The target is an acyl-CoA dehydrogenase family protein from Ureibacillus, or possibly one domain of it. The site is a mostly helical surface where glycines sit among hydrophobic and charged side chains.

Target sequence: MKELPRERTILAVGACGGMEGILEMTIHYLHQREAFGKPLSRFQAIRHKIAEMTAEAKINRVFAEHCLDLLAKRELSTADASIAKLSSTEAQGRIVDGCLQLFGGYGYMEEYPVARAYRDARVQSIYGGTSEIMKEIISRDVLGK

Starting design, an 86-residue minibinder: MRMKSILERFRAARANRSNFGPQVLELAIEVNDILFEEYEEMDEETLRIIIELMFLLFKLMWMGEEFAEEQEEKVEELLRELVERE

Predicted complex (target, then binder):
Amino acid sequence: MKELPRERTILAVGACGGMEGILEMTIHYLHQREAFGKPLSRFQAIRHKIAEMTAEAKINRVFAEHCLDLLAKRELSTADASIAKLSSTEAQGRIVDGCLQLFGGYGYMEEYPVARAYRDARVQSIYGGTSEIMKEIISRDVLGK
Amino acid sequence: MRMKSILERFRAARANRSNFGPQVLELAIEVNDILFEEYEEMDEETLRIIIELMFLLFKLMWMGEEFAEEQEEKVEELLRELVERE
Repeated sequence: MKELPRERTILAVGACGGMEGILEMTIHYLHQREAFGKPLSRFQAIRHKIAEMTAEAKINRVFAEHCLDLLAKRELSTADASIAKLSSTEAQGRIVDGCLQLFGGYGYMEEYPVARAYRDARVQSIYGGTSEIMKEIISRDVLGK
Repeated sequence: MRMKSILERFRAARANRSNFGPQVLELAIEVNDILFEEYEEMDEETLRIIIELMFLLFKLMWMGEEFAEEQEEKVEELLRELVERE
């Protein structure tokens, strides 16, 4: 019982690491890849997509750190651990998806970290309980039975 | 002692990059196991260092060698501190 909140928190940590890593790799690609005579990083729509994903990754990082602090203090609730896992693994999926779209259809995506991150994000949403189980745990805490 | 072994293996992975990714994953799993096994015995600062280390190790799994030197140096710094605290 108590090991599931620890496992869920660690999965949240892993998802946050993955979000940060794939964003850095994607930003590097956007600086190098050109369209219409300038790097993709210069296009406003792309800059705004990166800003949105970065903000989401940061919010999840802060909450995951909070949960690890609570875990150390033996104050981490099952609901908070479930929130961290649900939010971070779903955000990782969205961010990997967004990064995949920014890479376009280049072949190295299937063998490169972006493709692995997509597959791993799908697997992480299952480990430690599905997103639907996380939502049930959270809802019981907030709404009661 | 486990942290000293982890530090030495991380240094070896940096020196011979042919299998860096899988080696870093293996180290991240070991750090995770230590956290689960020993968290009740950790002081608050040791826990903070392990937490930061975990985020960095997972992050490194997604980064290419060219972009990761600063993060790799930080990993070694954190591991050295953990070794001293053992």

All structures and binding changes here are computed by a structure prediction model, not measured. Each mutant carries one binder edit and is compared with the reference, the best design so far.

## Mutant 1: p.Phe55Val

Relative to the starting design, p.Phe55Val is predicted to disfavor complex formation. Phe55, on the binder's third helix, lies against target Val13, Cys16, Arg61, Ala64, Glu65 and Leu68. Valine reaches only Arg61, and seems too small to cover this patch.

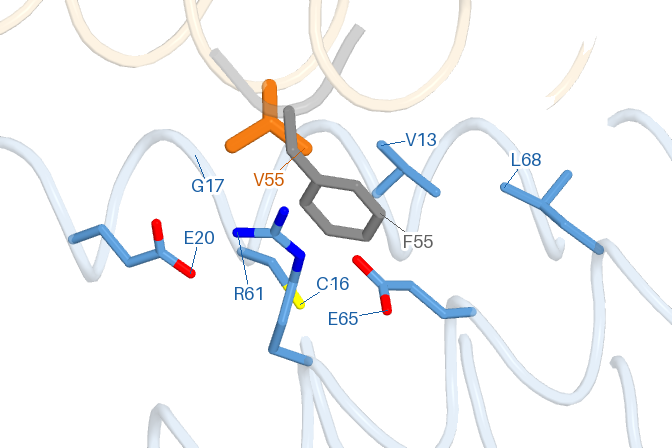
p.Phe55Val near target Val13, Cys16, Arg61 and Leu68, with the old side chain gray, the new one orange and target residues blue. In every panel, a dashed line is a polar contact in that particular model; the text follows the consensus of the predictions, so the two can differ.

## Mutant 2: p.Lys59His

The p.Lys59His mutant performs worse than the reference in the prediction. Lys59, a turn along the same helix, runs over target Gly17, Glu20 and Gly21 and forms a salt bridge with Glu24. Histidine loses Gly17 and, being mostly uncharged, offers Glu24 a hydrogen bond instead, probably a poor trade.

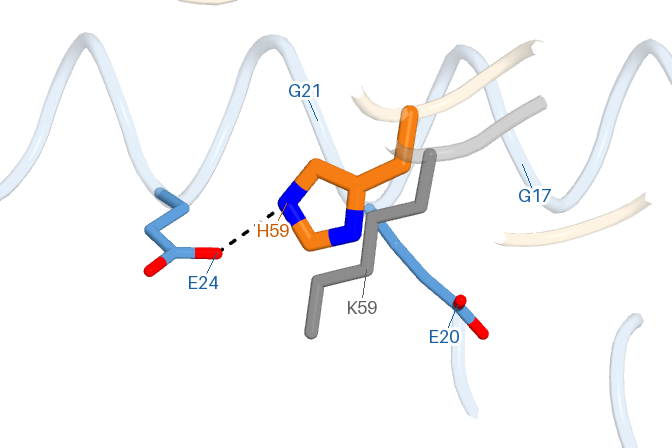
p.Lys59His with target Gly17, Glu20, Gly21 and Glu24.

## Mutant 3: p.Lys59Tyr

Bearing p.Lys59Tyr, the binder is expected to bind less strongly. Like histidine, tyrosine touches target Glu20 and Gly21 and hydrogen-bonds to Glu24, but gives up Gly17 and the salt bridge. This acidic spot appears to prefer a flexible, positive side chain.

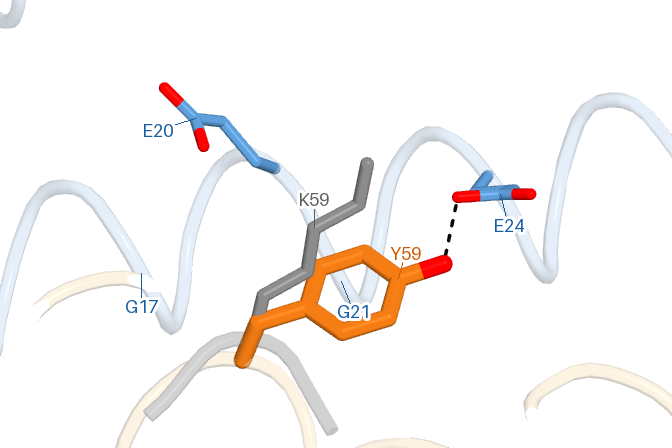
p.Lys59Tyr beside target Gly17, Glu20, Gly21 and Glu24.

## Mutant 4: p.Phe36Ala

Predicted affinity with p.Phe36Ala stays about level with the reference. Phe36, on the binder's second helix, covers target Arg6, Glu7 and Ile10, while alanine only grazes Arg74. Other contacts rearrange, and new ones, such as binder Leu35 with target Ala72, may compensate. The edit is not kept.

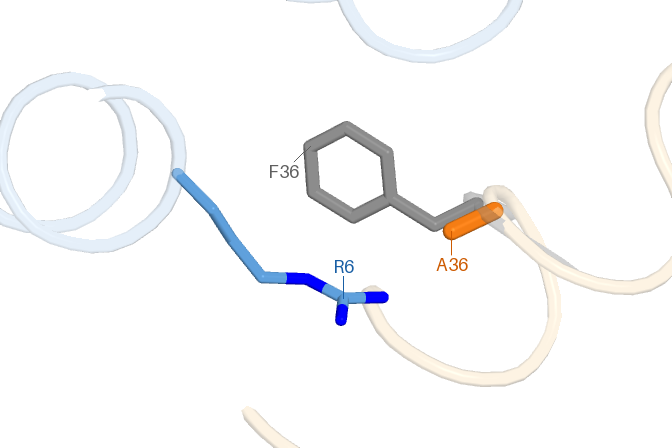
p.Phe36Ala near target Arg6, with the old binder laid onto the new pose.

## Mutant 5: p.Phe55Tyr

With p.Phe55Tyr, the model suggests a poorer binder. Tyrosine hydrogen-bonds to target Glu20 and Arg61, keeps Cys16 and reaches Gly17, but leaves Val13, Ala64, Glu65 and Leu68. The new polar bonds apparently do not repay the lost packing.

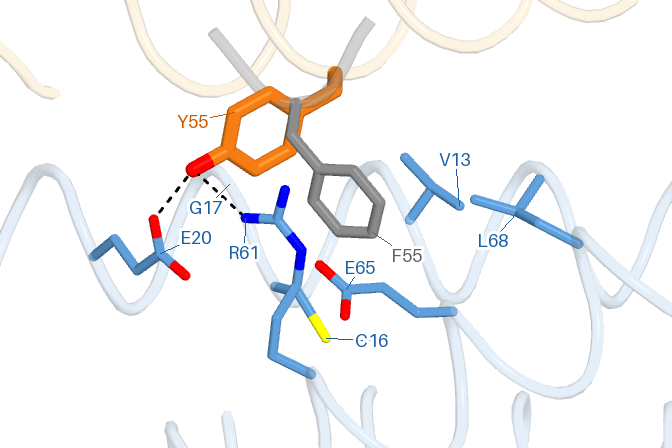
p.Phe55Tyr among target Val13, Cys16, Glu20, Arg61 and Leu68.

## Mutant 6: p.Met54Arg

The computed effect of p.Met54Arg is strongly unfavorable. Met54, on the binder's third helix, only brushes target Ile10 and Val13. With arginine, the model cannot place the binder reliably, so there are no new contacts to read. A charge beside these hydrophobic residues is plausibly costly.

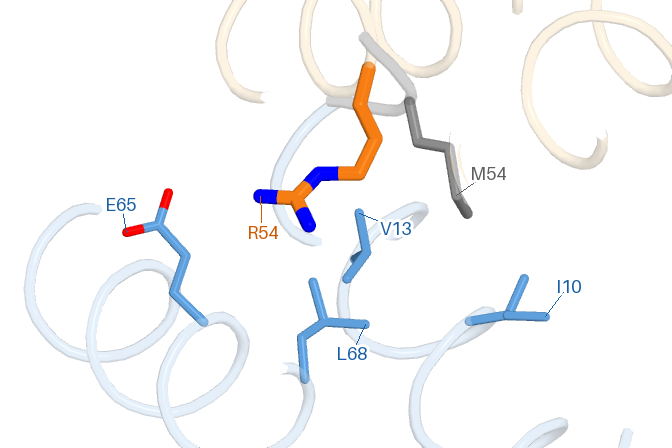
p.Met54Arg near target Ile10, Val13, Glu65 and Leu68.

## Mutant 7: p.Phe55Leu

Relative to the reference, p.Phe55Leu is predicted to disfavor the complex sharply. Leucine retains only target Val13 and Arg61 from the ring's patch, so hydrophobicity alone seems insufficient. The contacts do not explain why it fares worse than the smaller valine.

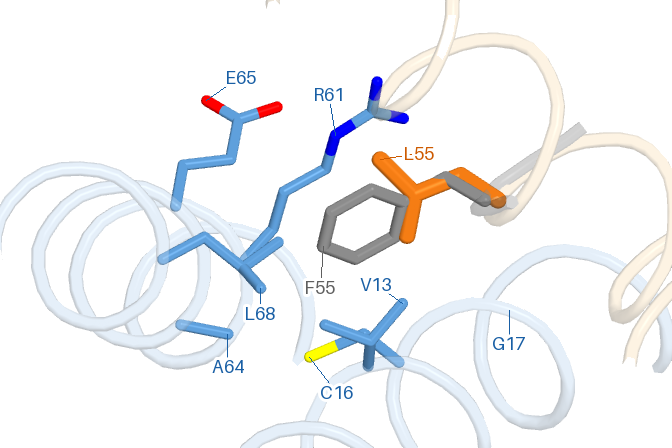
p.Phe55Leu with target Val13, Cys16, Arg61 and Leu68.

## Mutant 8: p.Phe55His

The p.Phe55His mutant performs far worse than the reference in the model, which finds no dependable placement for it. Histidine's ring is smaller and more polar than phenylalanine's, likely a poor match for target Val13 and Leu68.

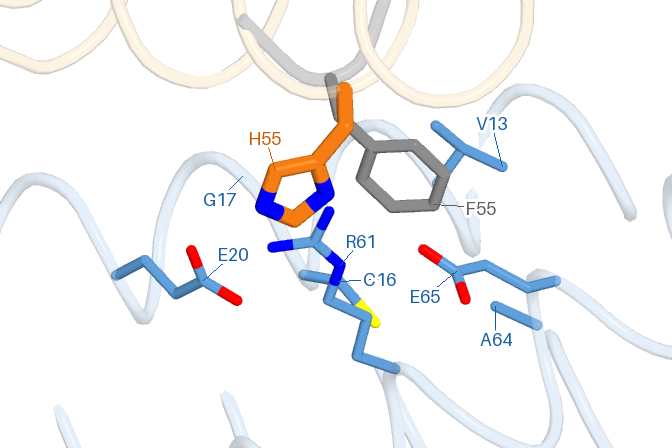
p.Phe55His near target Val13, Cys16, Arg61 and Glu65.

## Mutant 9: p.Phe55Glu

Carrying p.Phe55Glu, the binder is expected to bind much less strongly, and its position becomes uncertain. Glutamate could in principle pair with target Arg61, but it would also bring a negative charge into a partly hydrophobic patch bordered by Glu20 and Glu65.

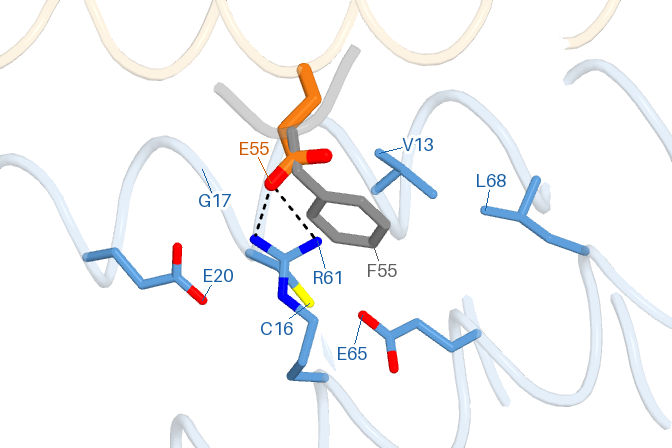
p.Phe55Glu near target Val13, Glu20, Arg61 and Glu65.

## Mutant 10: p.Trp62Met

Predicted affinity with p.Trp62Met improves on the reference. Trp62, on the binder's third helix, contacts target Gly18, Gly21, Ala117 and Asp120. Methionine keeps just the glycines, and the binder shifts, bringing its Leu35, Phe36 and Tyr39 against target Ala72, Arg74 and Lys73, respectively. A slimmer, flexible side chain may let the helix settle better. This mutant becomes the reference, and the edit is carried forward.

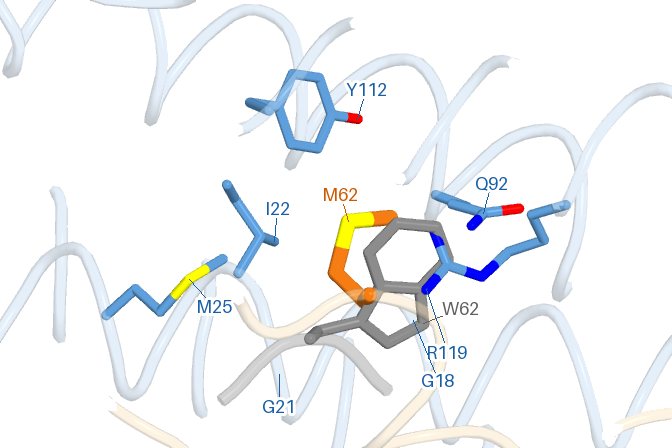
p.Trp62Met with target Gly18, Gly21, Ile22 and Met25.

## Mutant 11: p.Phe67Glu

With p.Phe67Glu, the prediction is for a poorer binder than the new reference. Phe67, in a loop after the binder's third helix, rests on target Met25 and His28. Glutamate still touches both, but a carboxylate probably suits methionine less well than a ring does. Binder Phe58 also loses target Ile10.

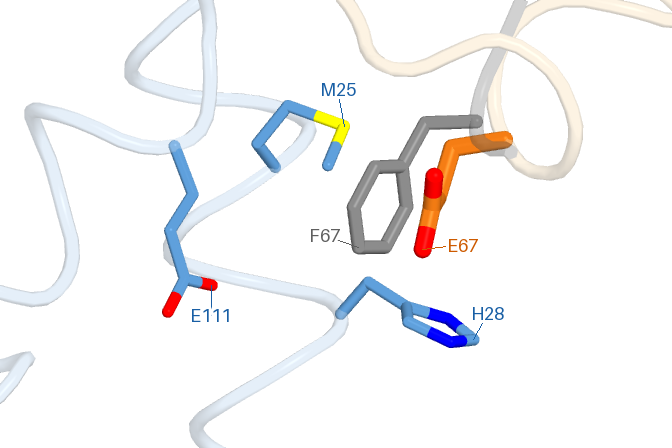
p.Phe67Glu near target Met25, His28 and Glu111.

## Mutant 12: p.Tyr39Phe

The modelled effect of p.Tyr39Phe is very unfavorable. Tyr39, on the binder's second helix, lies against target Ala72 and Lys73. Without the hydroxyl, the binder moves: Phe39 meets target Arg6, Leu71 and Arg74, hydrogen-bonding to the last through backbone, while binder Asp33 loses its salt bridge to Arg6. Tyr39 has no hydrogen bond to the target in the reference, so the size of the loss is hard to explain.

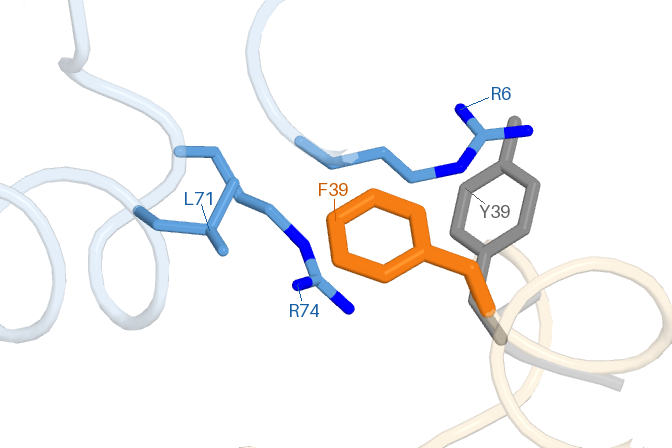
p.Tyr39Phe with target Arg6, Leu71 and Arg74, the old binder laid onto the new pose.

## Mutant 13: p.Pro22Val

Compared with the reference, p.Pro22Val is predicted to disfavor complex formation. Pro22, on the binder's second helix, touches target Tyr118, whereas valine finds no lasting partner. Binder Gln71 also loses its hydrogen bond to target Glu24. Proline's rigid ring may help hold the local shape.

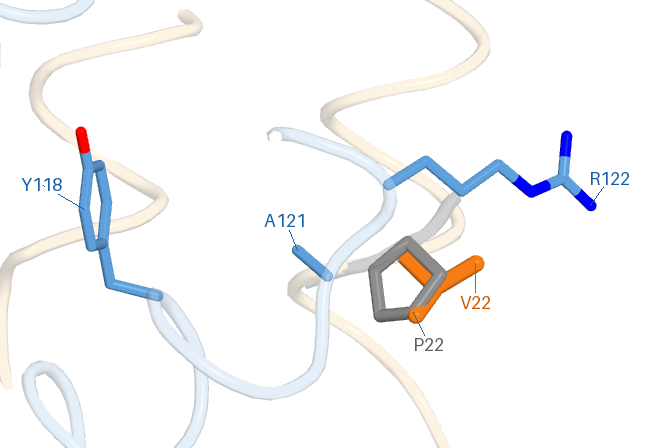
p.Pro22Val near target Tyr118, Ala121 and Arg122.

## Mutant 14: p.Phe55Thr

The p.Phe55Thr mutant does far worse than the reference in the prediction, with no trustworthy binding position. Short and polar, threonine is unlikely to span target Val13, Cys16 and Leu68 as the ring does.

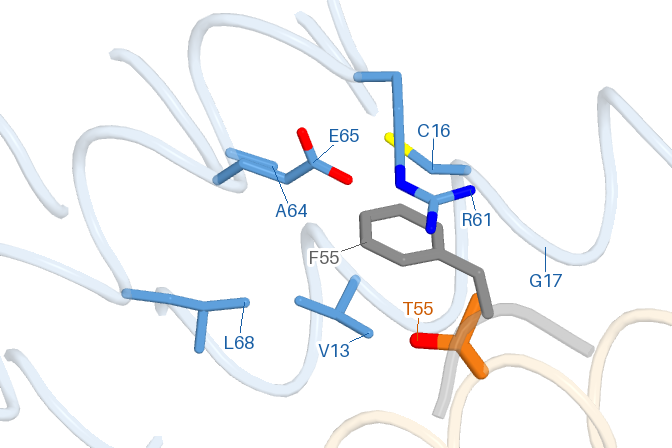
p.Phe55Thr near target Val13, Cys16, Arg61 and Leu68.

## Mutant 15: p.Phe55Gln

Bearing p.Phe55Gln, the binder is expected to bind far more weakly, and again the model cannot settle on a placement. Glutamine has more reach than threonine, but its amide is presumably no substitute for a broad, nonpolar face.

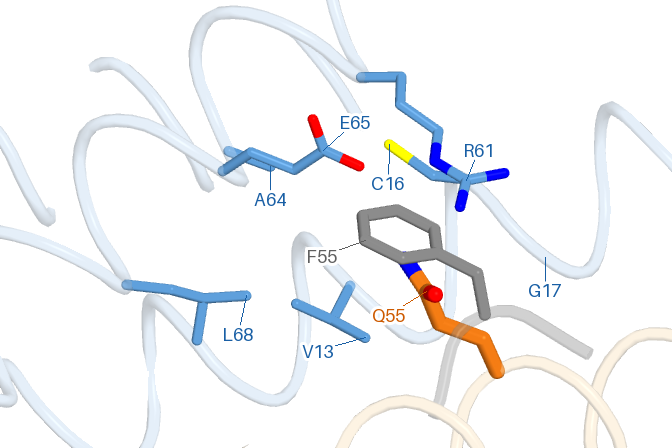
p.Phe55Gln beside target Val13, Cys16, Arg61 and Leu68.

## Mutant 16: p.Met63Ser

Predicted affinity with p.Met63Ser falls well below the reference. Met63, on the binder's third helix, covers target Gly21 and Glu24. Serine only skims them and Tyr112, and binder Glu52 loses its salt bridge to target Arg61. Glycine has no side chain to fill a gap, so the binder probably must supply the length.

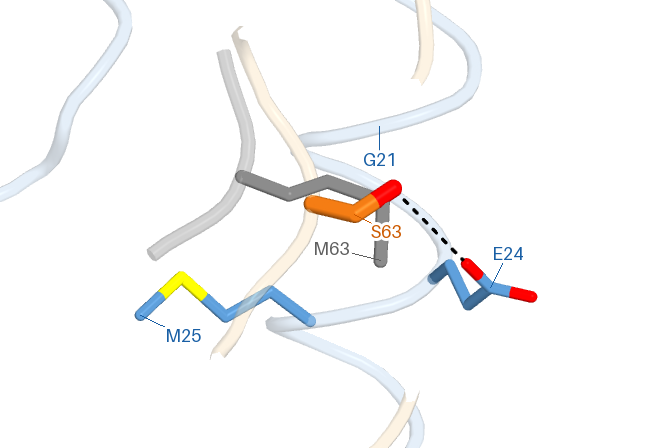
p.Met63Ser with target Gly21, Glu24 and Met25.

## Mutant 17: p.Lys59Thr

With p.Lys59Thr, the model suggests a much poorer binder. Threonine touches target Gly17 and hydrogen-bonds to its backbone, but loses Glu20, Gly21 and Glu24. Histidine and tyrosine at least reached those glutamates, which may explain their milder losses.

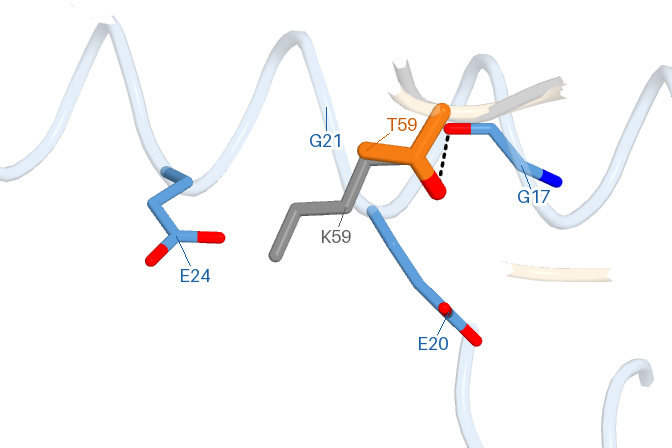
p.Lys59Thr near target Gly17, Glu20, Gly21 and Glu24.

## Mutant 18: p.Phe36Asp

The computed effect of p.Phe36Asp is strongly unfavorable. In this reference, Phe36 contacts target Arg6, Leu71 and Arg74. Aspartate forms a salt bridge with Arg6 but sits close to the like charge of Glu7; the binder shifts, and its Asp33 loses Arg6. Since alanine was tolerated in the starting design, the charge may matter more than the missing ring.

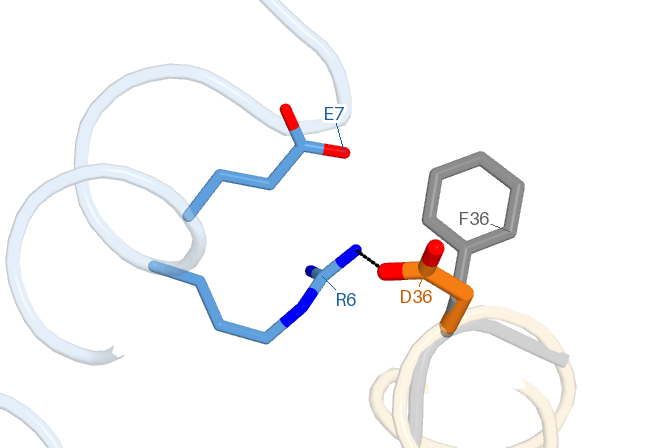
p.Phe36Asp with target Arg6 and Glu7, the old binder laid onto the new pose.

## Mutant 19: p.Met54Tyr

Relative to the reference, p.Met54Tyr is predicted to favor complex formation. Met54 here touches target Leu68, while tyrosine lies across Ile10, Val13 and Gly14. The binder shifts, losing the salt bridge from its Asp33 to target Arg6 but gaining one from its Glu26 to Arg122. Binder Leu25 and Ile29 also meet target Asp120 and Arg122, respectively. An uncharged ring seems to suit this hydrophobic surface as arginine did not, and the edit is kept.

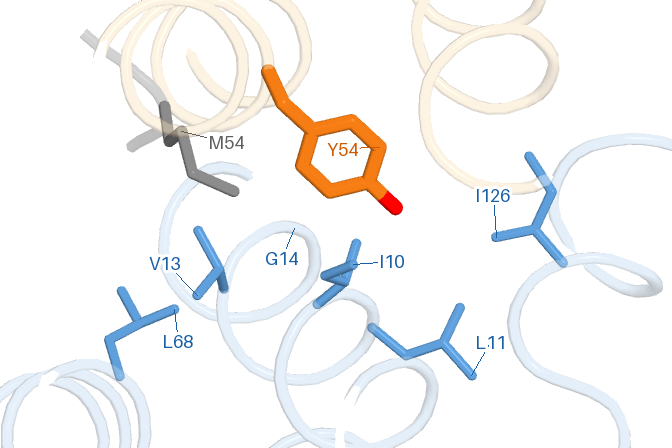
p.Met54Tyr with target Ile10, Leu11, Val13 and Gly14.

## The final design

The best design combines p.Trp62Met and p.Met54Tyr. It is predicted to bind far better than the start, with a confidently modelled interface.

Final sequence: MRMKSILERFRAARANRSNFGPQVLELAIEVNDILFEEYEEMDEETLRIIIELYFLLFKLMMMGEEFAEEQEEKVEELLRELVERE

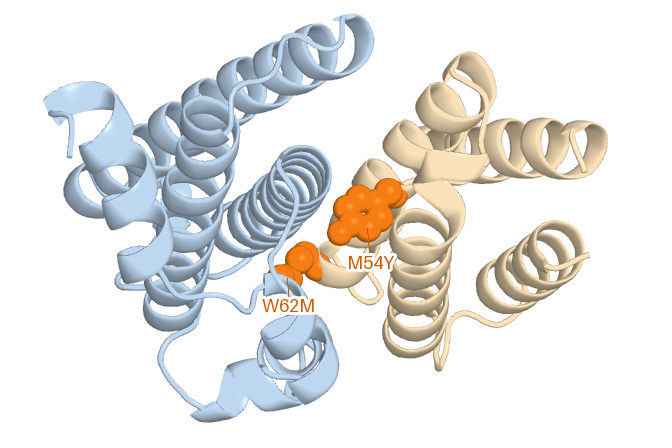
The whole final complex, with the target pale blue, the binder pale orange and side chains that differ from the start as orange spheres.

## What this target wants

The predictions favor a binder helix laid along the target's glycine-rich stretch, from Val13 to Glu24. Binder position 55 wants phenylalanine against target Val13, Cys16 and Arg61; every replacement tried, even tyrosine, does worse. Position 54 favors tyrosine over target Ile10, Val13 and Gly14, and position 59 favors lysine, whose charge pairs with both Glu20 and Glu24 in the final model.

Further along, flexible hydrophobic side chains are favored. Binder Met62 ends up against target Gly18, Gly21, Ile22, Val114 and Tyr118, while Met63 covers Gly21 and Glu24. The predictions also support keeping binder Pro22, Tyr39 and Phe67, though for less clear reasons.

They argue against shrinking binder positions 55, 59 or 63, and against arginine at 54 or acidic residues at 36, 55 or 67. A new hydrogen bond or salt bridge is no guarantee of a predicted gain, especially when it comes at the cost of packing.